Target, a putative conserved archaeal protein from Coprothermobacter (possibly one domain of it): MNSLINENSSKKKVVIVISSGDKQVIMPALNMALKSKRDNLYEDVKVQFFGISQKIAAEDPDVQELISELVKAGISPMACRHISDKFEVTVKLDNLGFDNVQIPIEIAKLVNEGYIPMVF

Starting nanobody, numbered sequentially along the chain: EVQLVESGGGLVQAGGSLRLSCAASGRTDGIFRMGWFRQAPGKERTFVARIIVADDDTYYADSVKGRFTISRDNAKNTVYLQMNSLKPEDTAIYYCAAFLATPSGRLALYWGQGTQVTVSS

All structures and binding effects here are computed rather than measured.

Q: Round 1 makes the mutation A54V in the nanobody's CDR2. What happens?

A: It is predicted to be neutral, and the starting design remains the current lead. Neither alanine nor valine makes a lasting contact with the target, so the extra methyl groups probably have nothing to bury against.

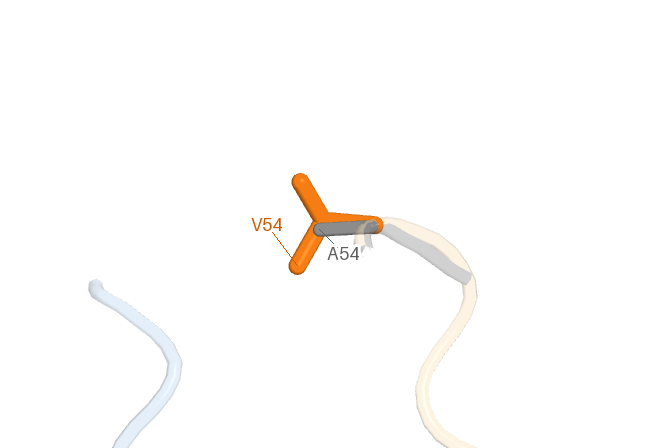
A54V, with no target residue near enough to draw; close-ups show old side chains in gray, new ones in orange and target residues in blue. Dashes in these pictures mark polar contacts in a single prediction; the text counts only contacts that most of the models share.

Q: How does the nanobody fare in round 2, with R50P in CDR2 and G105N in CDR3?

A: The modelled interface deteriorates, and the pair is dropped. In the current lead, R50 forms a salt bridge with D99 on a target strand, and the G105 backbone hydrogen-bonds to target K72. The variant cannot be placed reliably, so its contacts are unknown. Proline removes a charge and constrains the backbone, but this round alone cannot separate the two mutations.

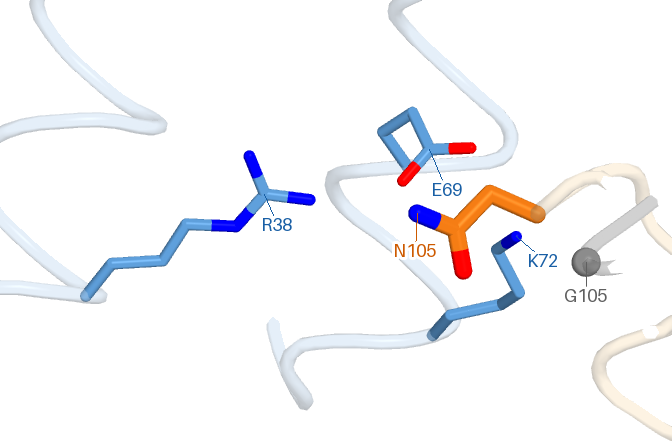
G105N overlaid on the earlier pose, with target R38, E69 and K72.

Q: What does G105N do by itself in round 3?

A: Predicted binding is essentially unchanged, so G105 stays. Asparagine hydrogen-bonds to target K72, as the glycine backbone did, apparently an even exchange. This points to R50P as the likely liability in round 2.

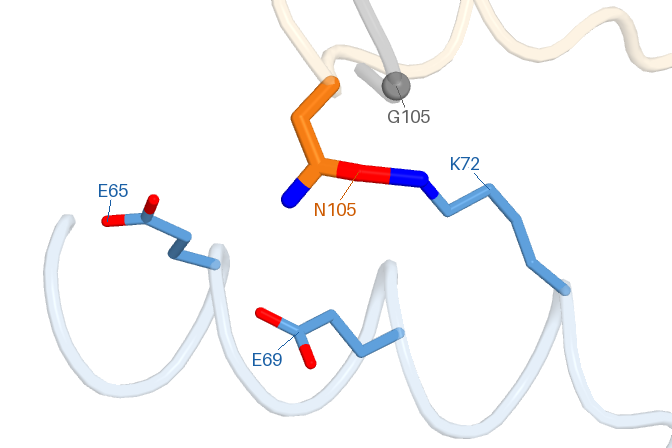
G105N with target E65, E69 and K72.

Q: Round 4 combines F32A in CDR1 with F99R in CDR3. What is the effect?

A: The combination is predicted to impair binding and is not kept. Nanobody F32 rests against V71 and K72 on a target helix, while F99 covers G97 in a target loop. Glycine has no side chain, so a flat ring can lie close to its backbone. Losing both rings plausibly costs nonpolar contact, though the variant's placement is too uncertain to say which matters.

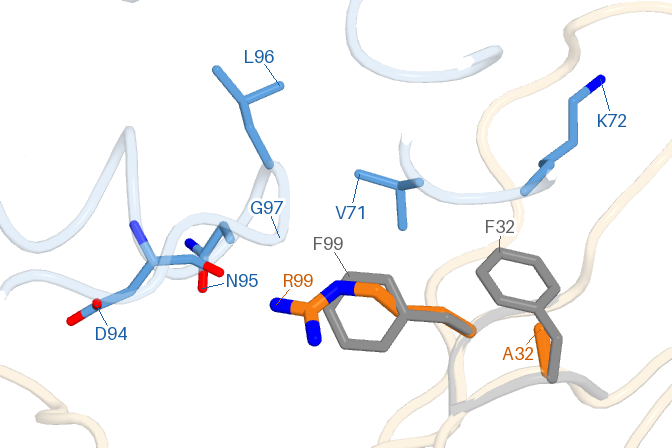
F99R and F32A overlaid on the earlier pose, with target V71, K72, D94, N95, L96 and G97.

Q: In round 5, what follows from F32Y together with R50L in the nanobody?

A: This pair is computed to be unfavorable, and the current lead stands. No dependable binding geometry emerges. Tyrosine retains the ring that meets target V71 and K72 but adds a hydroxyl, while leucine cannot form a salt bridge with target D99. The lost charge is a reasonable suspect, although tyrosine is not tested alone.

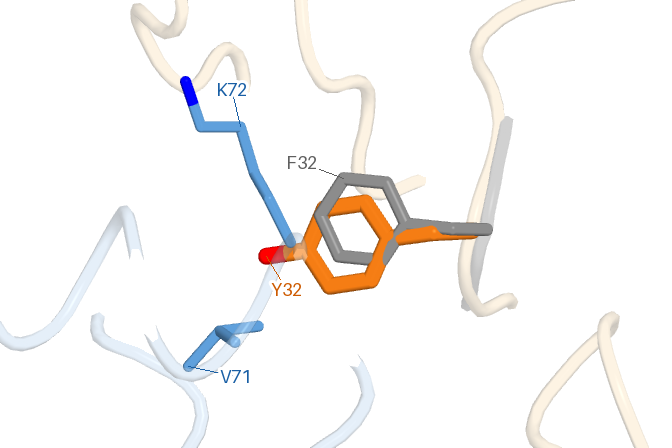
F32Y overlaid on the earlier pose, with target V71 and K72.

Q: Round 6 pairs R50N with the CDR3 mutation A101L. How does the model respond?

A: The mutations are predicted to be deleterious and are discarded. Asparagine is polar, but lacks the length and charge with which R50 engages target D99. Leucine adds bulk where the small nanobody A101 sits against target K72. Either could contribute, and the modelled complex is too uncertain to tell.

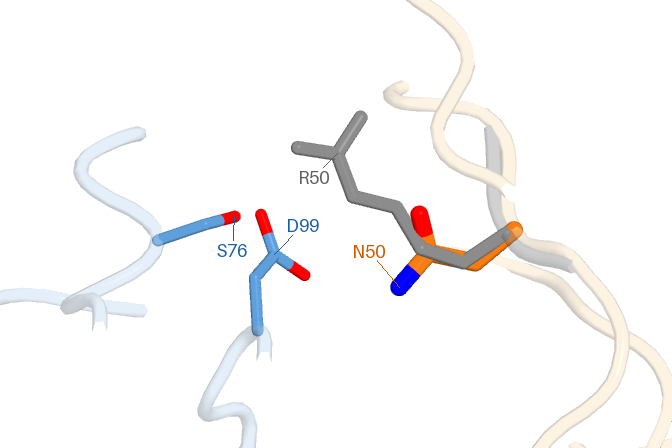
R50N overlaid on the earlier pose, with target S76 and D99.

Q: What comes of round 7, with R33K in CDR1 and L109S in CDR3?

A: The modelled interface improves greatly, and this variant becomes the current lead. K33 keeps the arginine's contacts: hydrogen bonds to target S76 and the G97 backbone, packing against G97, and a salt bridge with D99. S109 still touches target N95, as leucine did, and adds a hydrogen bond to its backbone. A small hydroxyl side chain may suit this polar spot.

The nanobody also shifts. Its I52 meets target S76, its Y59 trades contact with target D99 for M78, and its G105 backbone hydrogen bond moves from target K72 to S68. The gain may owe much to this repositioning, and neither mutation can take sole credit.

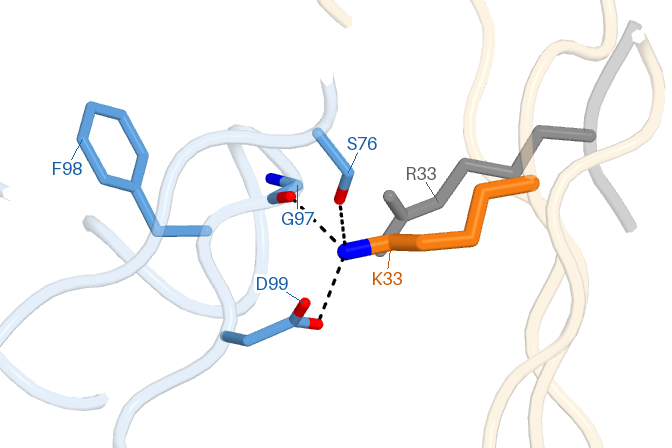
R33K with target S76, G97, F98 and D99.

Q: Round 8 introduces R50V and the CDR3 mutation P103A. What is the result?

A: They are predicted to impair binding severely, and neither is retained. V50 only grazes target D99, where arginine provided both packing and a salt bridge. Nanobody position 103 has marginal contact with target K72 before and after. Elsewhere, nanobody D57 gains a salt bridge to target K46, but the hydrogen bonds from nanobody Y59 to target E106 and from nanobody W111 to target N95 disappear. The lost arginine seems the likelier cause, though removing proline could also loosen CDR3.

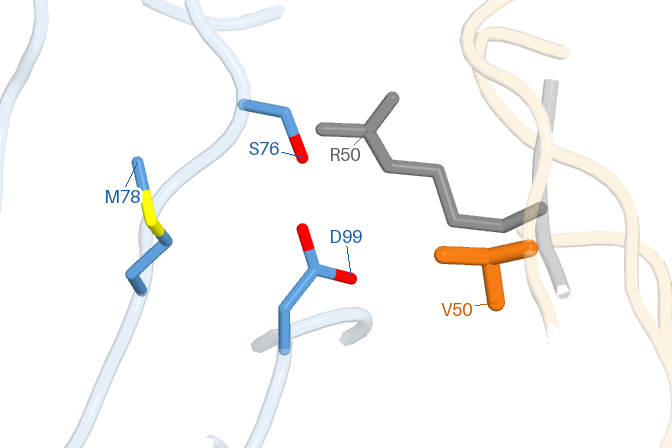
R50V with target S76, M78 and D99.

Q: How does the single CDR3 mutation L107P perform in round 9?

A: It is computed to be unfavorable, so leucine stays. L107 nestles against target I67, S68 and L96, a largely hydrophobic patch spanning two helices. Proline keeps L96 and picks up Q64, but loses I67 and S68. Its compact ring probably fills the patch less well and may also distort the loop.

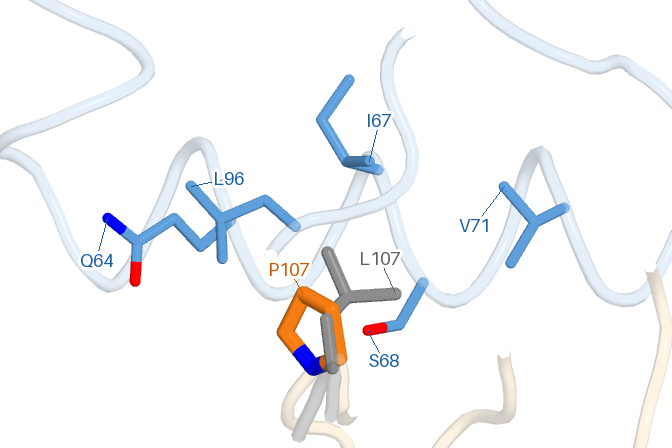
L107P with target Q64, I67, S68, V71 and L96.

Q: Round 10 tests M34V in CDR1 alongside G105K in CDR3. What changes?

A: The pair is predicted to improve binding, and both mutations enter the current lead. K105 keeps the backbone hydrogen bond to target S68, lies along E65 and E69, and forms a salt bridge with E69. A long, positive side chain is a natural match for this acidic helix face. The nanobody framework also gains contacts: the R45 backbone hydrogen-bonds to target R81, and F47 meets target V101. Nanobody residue 34 makes no steady target contact in either form, so lysine is the more obvious explanation, but an indirect effect of valine remains possible.

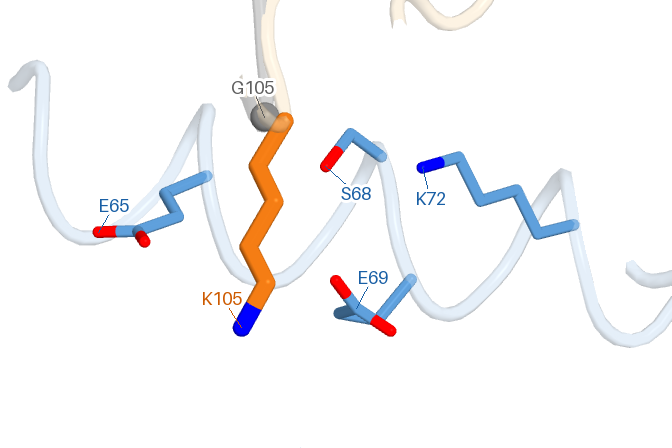
G105K with target E65, S68, E69 and K72.

Q: What is the effect of I52M, in CDR2, in round 11?

A: It is predicted to be beneficial and joins the current lead. Isoleucine only brushes target S76, whereas methionine settles against both G74 and S76 in the same target loop. The longer, unbranched side chain probably reaches a surface that isoleucine cannot.

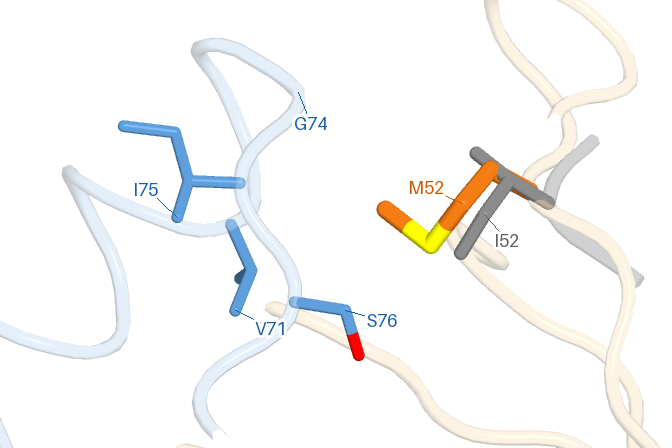
I52M with target V71, G74, I75 and S76.

Q: Round 12 brings together Y59R in CDR2 and K105T in CDR3. How do they fare?

A: The modelled interface deteriorates sharply, and the current lead is kept. Y59 contacts target M78, V101 and E106 and hydrogen-bonds to E106. Arginine keeps V101 and forms salt bridges with target D99 and E106, but gives up M78. T105 loses all of lysine's steady contacts with the acidic helix.

Nanobody F99 and A101 pick up target N95 and S68, respectively, but the K33 hydrogen bond to target S76 vanishes, as do the framework contacts gained in round 10. New salt bridges evidently do not guarantee a better prediction when other contacts are lost.

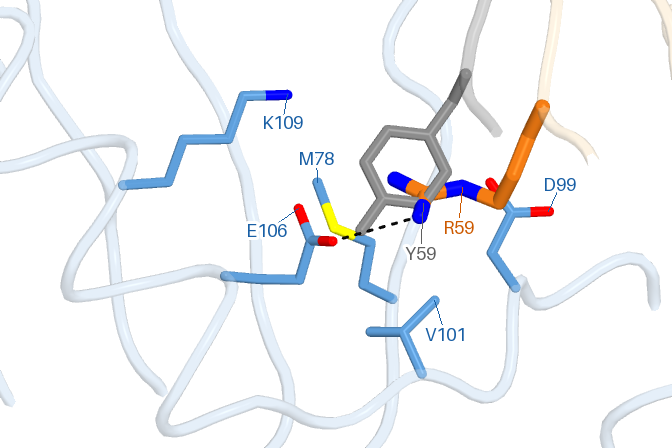
Y59R with target M78, D99, V101, E106 and K109.

Q: What happens in round 13, when the nanobody receives K33T and K105Y?

A: The pair is computed to be highly unfavorable and is set aside. The model finds no convincing placement. Threonine is uncharged and probably too short to link target S76, G97 and D99 as K33 does, and tyrosine cannot replace the salt bridge to target E69. With two charges removed at once, their separate costs are unknown.

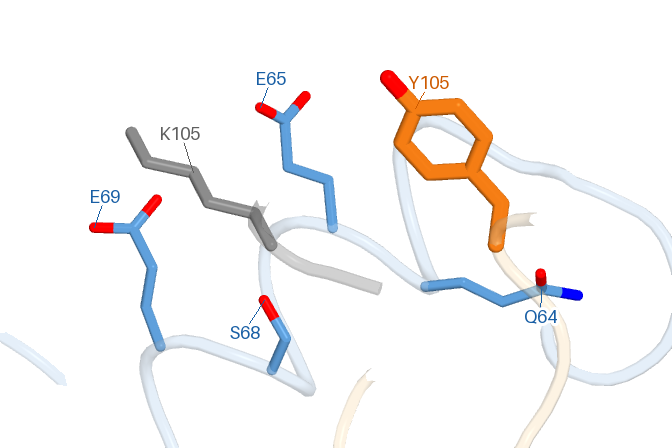
K105Y overlaid on the earlier pose, with target Q64, E65, S68 and E69.

Q: Round 14 makes two CDR3 mutations, F99H and K105L. What does the model predict?

A: They are predicted to be deleterious, and the current lead is unchanged. H99 still covers target G97, though with a smaller, more polar ring. L105 keeps the backbone hydrogen bond to target S68 and touches E65, E69 and K72, but the salt bridge is gone. Nanobody S109 gains a further hydrogen bond to target N95. Since packing largely survives, the results suggest that charge at 105 matters, although histidine may share the blame.

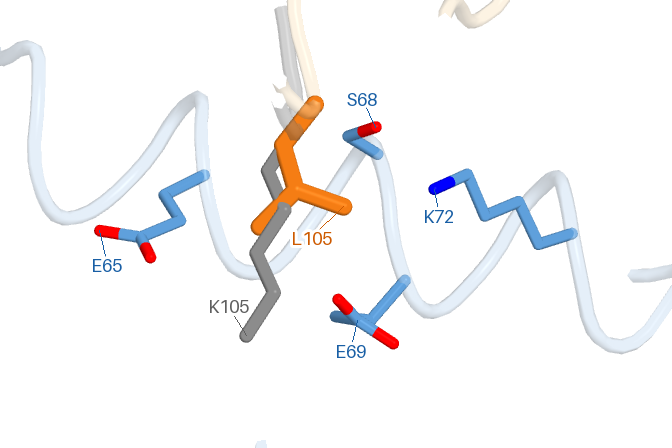
K105L with target E65, S68, E69 and K72.

Q: In round 15, what do R50I and A101L do to the nanobody?

A: The modelled interface deteriorates markedly, and both are rejected. No trustworthy complex is obtained. As in round 6, the variant removes the charge facing target D99 and enlarges the alanine beside target K72. Every replacement of R50 accompanies poorer predicted binding, although each comes with a second mutation.

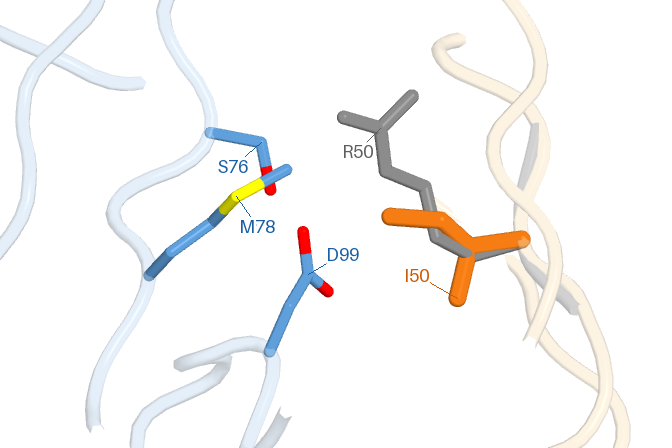
R50I overlaid on the earlier pose, with target S76, M78 and D99.

The best design overall is the lead from round 11, carrying R33K, M34V, I52M, G105K and L109S. Its interface is modelled with confidence, and it is predicted to bind far better than the starting nanobody.

Final sequence: EVQLVESGGGLVQAGGSLRLSCAASGRTDGIFKVGWFRQAPGKERTFVARIMVADDDTYYADSVKGRFTISRDNAKNTVYLQMNSLKPEDTAIYYCAAFLATPSKRLASYWGQGTQVTVSS

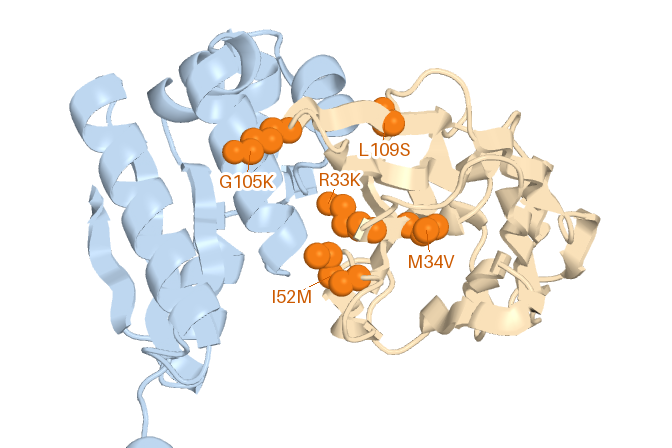
The final complex, with the target in pale blue, the nanobody in pale orange and side chains that differ from the start as orange spheres.

Against this target, the predictions favor long, positive side chains at two acidic sites: nanobody K33 and R50 at target D99, and nanobody K105 at target E69. They favor leucine at nanobody position 107 against target I67 and L96, and flexible methionine at 52 against the target's G74 to S76 loop. Serine at 109, hydrogen-bonding to the target N95 backbone, is supported jointly with K33.

On less direct evidence, since they change only in pairs, the predictions favor keeping nanobody F32 on target V71, F99 on target G97, Y59 across target M78, V101 and E106, and a small A101 beside target K72. They argue against uncharged replacements for nanobody K33, R50 or K105, against proline at 107, and against trading established contacts for extra salt bridges.